A leucine near the start of a helix stands out on this part of the target, an IS110 family transposase from Pseudomonadota. The starting binder, a 120-residue nanobody, rests its CDR2 against that leucine, while CDR3 reaches the helix's far end and neighbouring loops.

Target sequence: MSHFYLGIDVSKAKLDCALRLSNGKFRAKVVPNSLEGFTALLTWLNAQKAESVQVCMEATGIYWEDVAQHLATNGLTVSVVNPAQIKAYGASRLTRSKTDMVDAKLIADFCAERKPSAWQPRCEAEVTLR

Starting nanobody: EVQLVESGGGLVQAGGSLRLSCAASGFTVSSYIMYWYRQAPGKEREWVAAIARDGRTEYADSVKGRFTISRDNSKNTVYLQMNSLKPEDTAVYYCNVIRFEGGVLLGMYWGQGTQVTVSS

Folding the sequences together gives this model.
Amino acid sequence: MSHFYLGIDVSKAKLDCALRLSNGKFRAKVVPNSLEGFTALLTWLNAQKAESVQVCMEATGIYWEDVAQHLATNGLTVSVVNPAQIKAYGASRLTRSKTDMVDAKLIADFCAERKPSAWQPRCEAEVTLR
Amino acid sequence: EVQLVESGGGLVQAGGSLRLSCAASGFTVSSYIMYWYRQAPGKEREWVAAIARDGRTEYADSVKGRFTISRDNSKNTVYLQMNSLKPEDTAVYYCNVIRFEGGVLLGMYWGQGTQVTVSS
């Protein structure tokens, strides 16, 4: 069973997704930040035969919260990491490019190397009370 | 064994309504995001609607305001209420789920589909 790391650069409108393969290369996908986009992402992971996936994203702004909650409650392992850690990681690798997909790849590399702990979604009782 | 069985398709005149059902077995529909897709002759299968675990819904622009996805957890069934039907809604409609657990892909499952034909 192959294990994969998915880095997501989250914005209001879109998700830039970089699936890190076992050989260190990437497959890329851009989807809407919406249920339609989450569907497209899961369908794409199935098409890539991503049998075991850990998802990683930064806790920047608020637009990560919906996608993190939906992916985790749909059974994916999700890590939400401190942006300072990603910045320090990028600096240590001398990364100069600042595109959204380059950021997604950096996040996936961080996930594969540092293996951050899983983020815990709000439980269904807490969600219902809101 | 996971199964999805669609029903409720048929012939209907433009402006009419149909309700499609997707009866699920082998898993609980409220535990996953559930989807409706459709495929018209000679076209690729396209997403129509989704209902999340928390009950949030989303729709393709082409059906927004006319179609409503819902579920009945006691019957383990997902529905697609289709109102104001147009000839371009003619397609085979499919129910779909993609199941992950603990980061592991368990599978992607489709029903057999149900034909909807909208006449002018």

Residues are numbered sequentially along each chain, with no antibody scheme. Every structure here is modelled, and every verdict on binding is a prediction from those models, not a measurement. Each mutant is compared with the baseline, the best design so far.

Binder Gly102, in CDR3, makes a backbone hydrogen bond with target Gly75. Is it correct to expect G102N to outperform the baseline?

Prediction: Incorrect; performance is on par, and glycine stays. Asn102 keeps the bond, presumably because it needs only main-chain atoms.

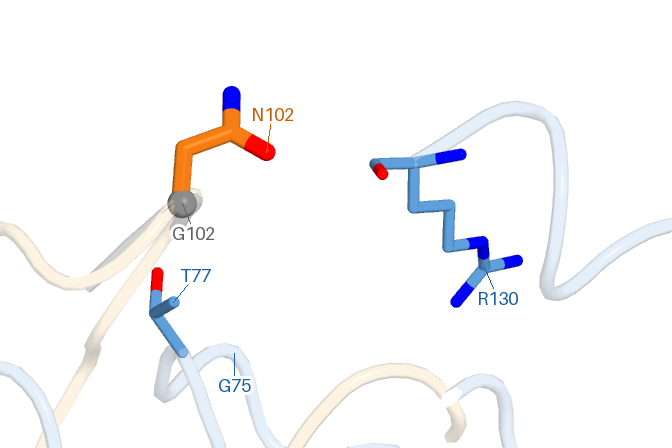
G102N beside target Gly75, Thr77 and Arg130, with the old side chain gray, the new one orange and target residues blue. Only one of the repeated predictions is pictured each time, with dashes for its possible hydrogen bonds; the text follows the consensus of the predictions, so the two can differ.

Binder Leu105, in CDR3, lies against target Asn46 and Glu51, bonding to the latter backbone to backbone. True or false: L105I would boost predicted affinity?

Prediction: False; computed affinity falls sharply, and leucine stays. No reliable pose emerges. Isoleucine is just as hydrophobic, but branches nearer the backbone and may fit this spot poorly.

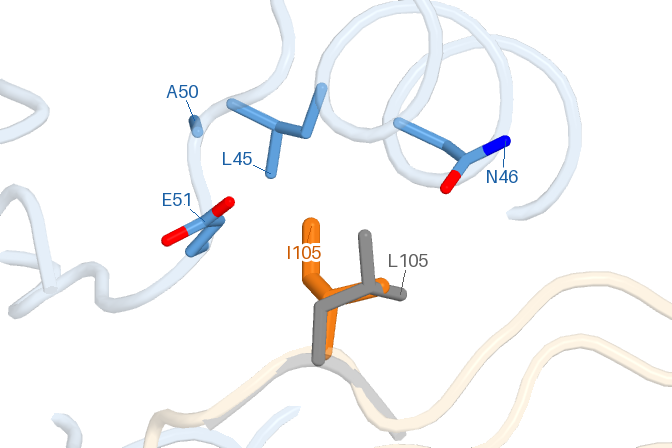
L105I with target Leu45, Asn46, Ala50 and Glu51.

Binder Met108, in CDR3, leans on target Asn46. Is complex formation favoured or disfavoured by M108E?

Prediction: Neither, so the baseline stands. Glu108 hydrogen-bonds to Asn46, and binder Ile33 gains a backbone hydrogen bond to target Asn74. These gains may merely offset lost packing and the cost of drawing a charge out of water.

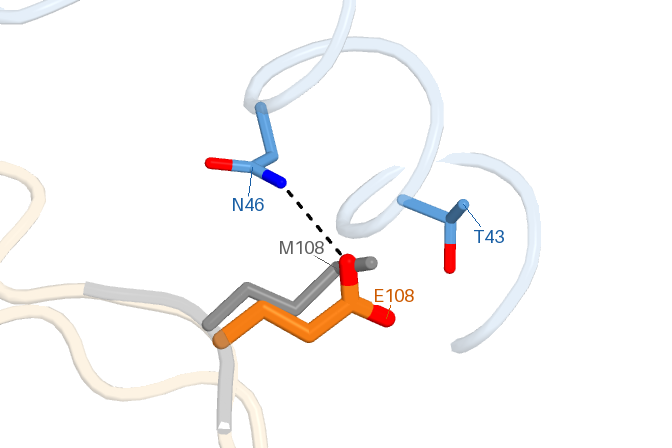
M108E with target Thr43 and Asn46.

L105F puts an aromatic ring where the binder's leucine meets target Asn46 and Glu51. Is modelled binding tightened or loosened?

Prediction: Greatly loosened, by the look of the model, and the replacement is dropped. The mutant cannot be placed with confidence. This position seems to need leucine's shape as well as its hydrophobicity.

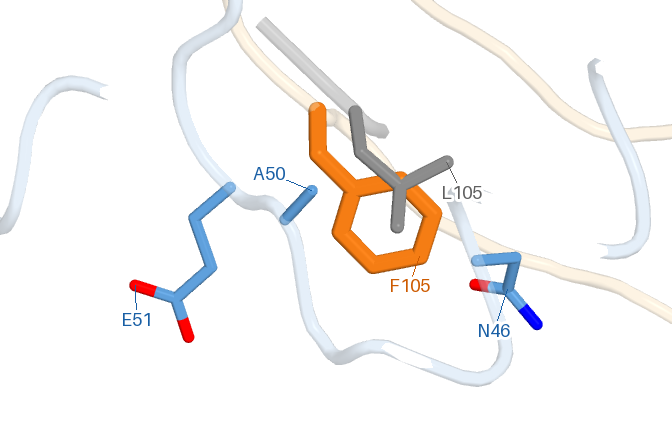
L105F with target Asn46, Ala50 and Glu51.

Binder Glu58, in CDR2, touches target Leu35 and hydrogen-bonds to the backbone of Leu35 and Glu36, while binder Gly102 pairs with target Gly75. Could E58Y/G102I boost predicted binding?

Prediction: No, expected binding is far weaker, and neither replacement is kept. There is no trustworthy pose to inspect. A carboxylate suits the exposed amides at a helix's start, so losing Glu58 is a plausible cause, though Ile102 could also strain the loop.

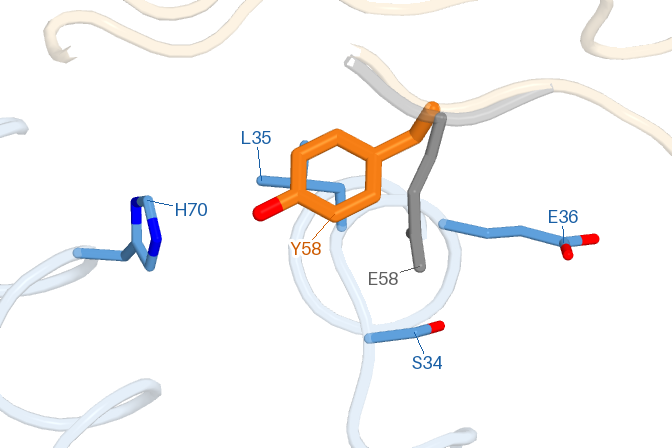
E58Y laid onto the baseline's pose, with target Ser34, Leu35, Glu36 and His70.

In CDR3, binder Gly103 makes backbone hydrogen bonds with target Val53 and Gly75, and Leu105 meets target Asn46 and Glu51. Claim: G103L/L105I is a better predicted binder than the baseline. Agree or disagree?

Prediction: Disagree; it is computed to bind far worse and is set aside. No dependable complex is found. L105I alone already does comparable harm, so the effect of Leu103 cannot be read.

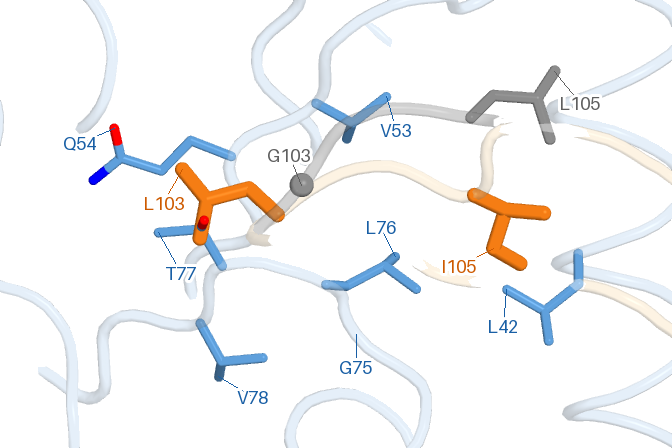
G103L/L105I laid onto the baseline's pose, with target residues including Leu42, Val53, Gly75 and Leu76.

Binder Ala50, in CDR2, only grazes target Leu35. Is it correct to expect A50M to outperform the baseline?

Prediction: Incorrect; the two are about level, and alanine stays. Met50 packs against Leu35, but the binder loses hydrogen bonds from Tyr35 to target Thr39 and from Glu58 to target Leu35, plus Arg56's salt bridge with target Asp66. The added bulk appears to buy packing at its neighbours' expense.

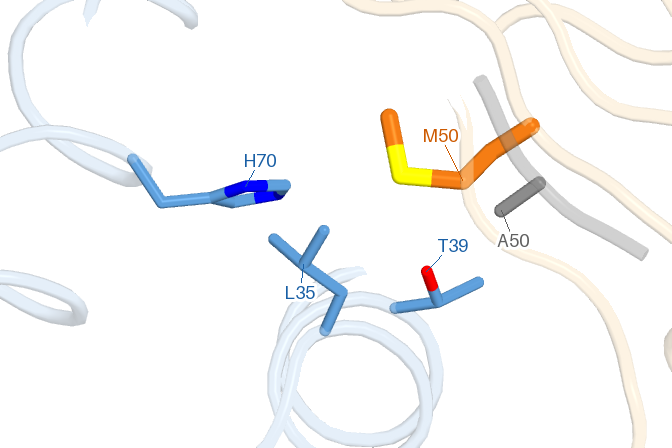
A50M with target Leu35, Thr39 and His70.

Binder Thr57, in CDR2, brushes target Leu35, while Phe100, in CDR3, nestles among target Leu42, Leu45, Gly75 and Leu76. True or false: T57M/F100M would raise predicted affinity?

Prediction: False; modelled affinity drops steeply, and both replacements are discarded. The pose is uncertain. Flexible methionine may fill that hydrophobic pocket less well than a rigid ring, although Met57 could share the blame.

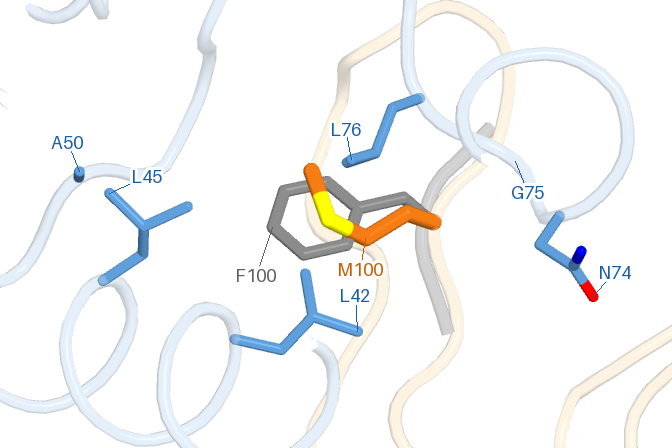
F100M with target Leu42, Leu45, Ala50, Asn74, Gly75 and Leu76.

Binder Ile33, in CDR1, touches target Asn74, and Val104, in CDR3, touches target Met1. Is complex formation favoured or disfavoured by I33L/V104R?

Prediction: Favoured, and this mutant becomes the baseline. Leu33 packs against target Leu35 and hydrogen-bonds through its backbone to Asn74, while Arg104 still rests on Met1. Binder Tyr35 loses its hydrogen bond to target Thr39, and binder Arg53 its salt bridge with target Glu124. The leucine-to-leucine contact may outweigh these losses, but neither replacement is tested alone.

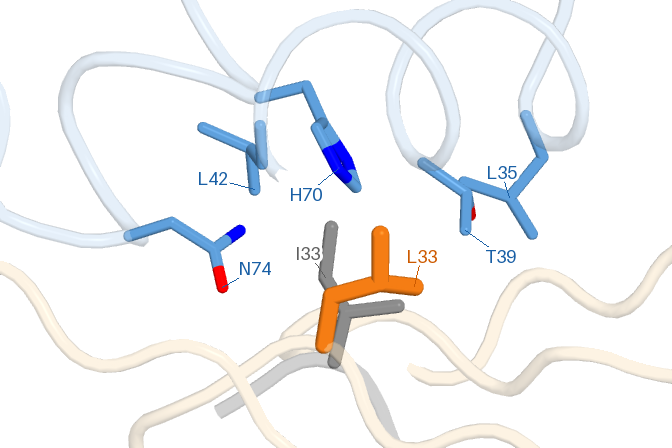
I33L with target Leu35, Thr39, Leu42, His70 and Asn74.

Binder Ala52, in CDR2, sits directly against target Leu35. With A52L, is modelled binding tightened or loosened?

Prediction: Much loosened, judging by the model, so alanine remains. No convincing pose results. A methyl group already reaches the target here, and leucine probably has too little room.

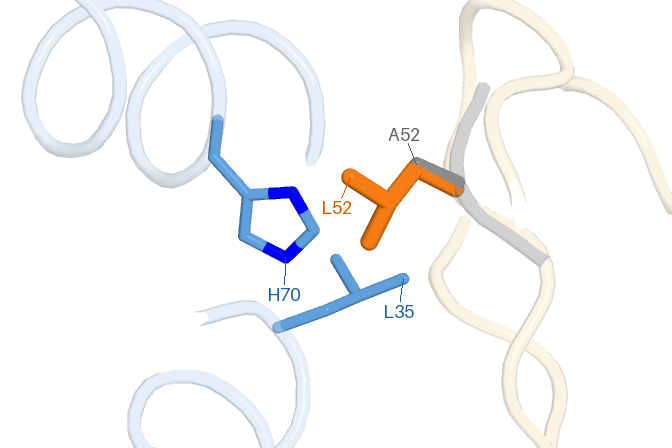
A52L laid onto the baseline's pose, with target Leu35 and His70.

Binder Leu33 contacts target Leu35 and Asn74, and Phe100 now meets target Val53 as well as Leu42, Leu45, Gly75 and Leu76. Could L33Y/F100H strengthen predicted binding?

Prediction: No, binding is expected to fall a long way, and the baseline holds. The new contacts cannot be reliably assigned. Polar histidine may suit the hydrophobic pocket badly, tyrosine may crowd target Leu35, or both.

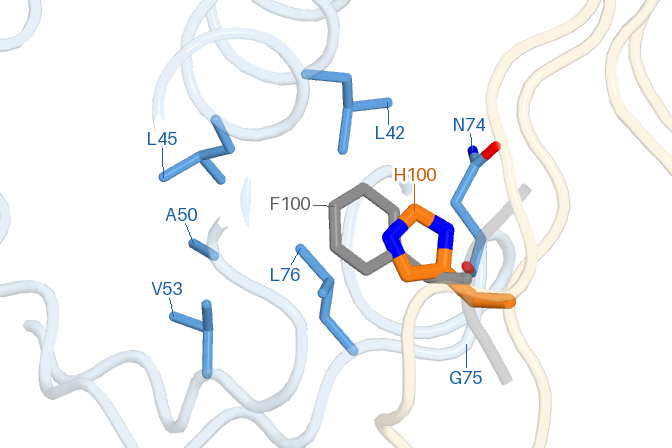
F100H with target residues including Leu42, Leu45, Val53 and Leu76.

In CDR3, binder Glu101 scarcely reaches target Gly75, while Leu105 lies against target Asn46, Ala50 and Glu51 and bonds to Glu51's backbone. Claim: E101Q/L105T is predicted to bind better than the baseline. Agree or disagree?

Prediction: Disagree; computed binding is far worse, and neither replacement carries forward. The model settles on no clear arrangement. Threonine is smaller and more polar than leucine, and branches like isoleucine, so a poor fit at 105 is plausible, though Gln101 may contribute.

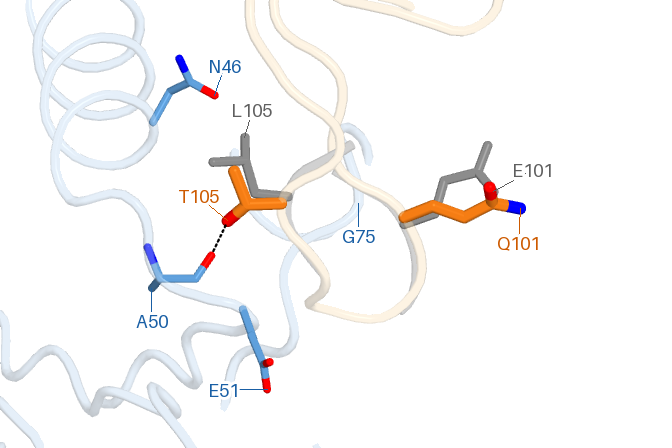
E101Q/L105T with target Asn46, Ala50, Glu51 and Gly75.

Binder Gly102 still pairs with the backbone of target Gly75. Is it correct to expect G102R to outperform the baseline?

Prediction: Incorrect; performance is much the same, and glycine is retained. Arg102 preserves the bond, while binder Leu33 shifts its packing from target Leu35 to Asn74. As with asparagine, the side chain seems to be accommodated without adding anything.

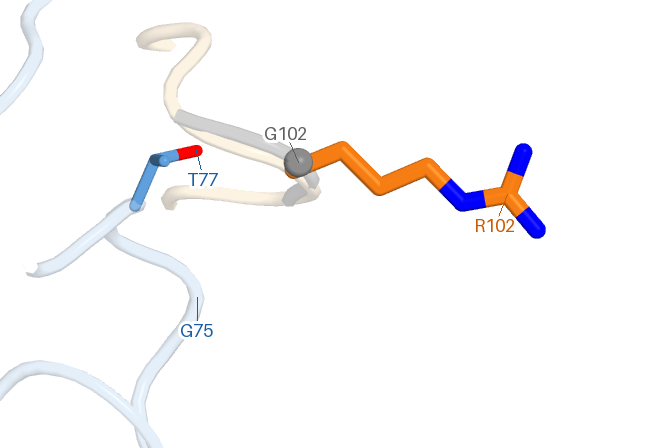
G102R with target Gly75 and Thr77.

Binder Arg56, in CDR2, forms a salt bridge with target Asp66, and Gly103 bonds to the backbone of target Val53 and Gly75. True or false: R56E/G103H would boost predicted affinity?

Prediction: False; expected affinity is far lower, and the mutant is dropped. No credible pose is found. Glu56 may repel Asp66, and histidine may not fit where glycine lets the backbones meet, but these effects cannot be separated.

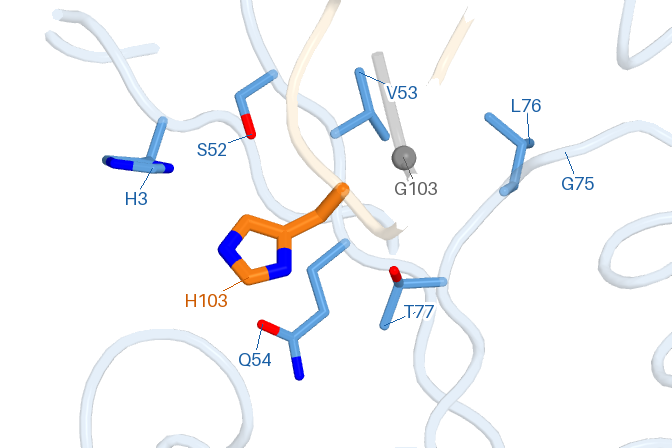
G103H with target residues including Ser52, Val53, Gln54 and Gly75.

Binder Ser31, in CDR1, makes only glancing contact with target Thr73. Is complex formation favoured or disfavoured by S31R?

Prediction: Strongly favoured, and the replacement joins the baseline. Arg31 merely skims target Thr73 and Asn74, so its own contacts do not explain the gain. Elsewhere, binder Leu33 gains packing against target Phe38, and binder Arg53 recovers its salt bridge with target Glu124, suggesting an indirect improvement in how the loops sit.

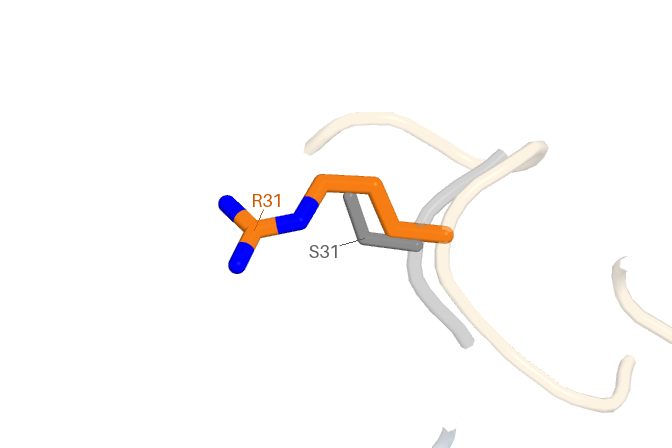
S31R, with no target residue close enough to be drawn.

The best design overall is S31R/I33L/V104R, which has a confidently modelled interface and is predicted to bind far better than the starting nanobody.

Final sequence: EVQLVESGGGLVQAGGSLRLSCAASGFTVSRYLMYWYRQAPGKEREWVAAIARDGRTEYADSVKGRFTISRDNSKNTVYLQMNSLKPEDTAVYYCNVIRFEGGRLLGMYWGQGTQVTVSS

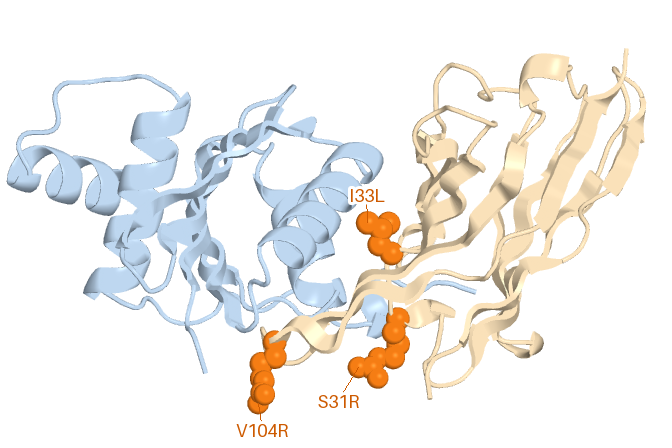
The whole final complex, with the target pale blue, the binder pale orange and side chains that differ from the start as orange spheres.

What, then, does this target want from a binder? The predictions favour a CDR3 that combines shaped hydrophobic side chains with backbone pairing. Binder Phe100 supplies an aromatic ring for the pocket of target Leu42, Leu45, Val53 and Leu76, and binder Leu105 fits against target Asn46, Ala50 and Glu51. Between them, the loop's backbone bonds to target Val53 and Gly75. Glycine is the safest choice at 103, although it is never replaced alone.

Around target Leu35, the models favour a small Ala52 and an acidic Glu58 on the binder, with Arg53 and Arg56 facing target Glu124 and Asp66. Binder framework residues Tyr37 and Trp47 cover the helix near target Thr39. The predicted gains come from Leu33 and Arg104 taken together, and from Arg31 at the rim.

Binder positions 50, 102 and 108 accept the replacements tried, without predicted benefit. The clearest things to avoid are reshaping Leu105 and enlarging Ala52. On the weaker evidence of paired replacements, the predictions also favour leaving Arg56, Glu58, Phe100 and Gly103 as they are.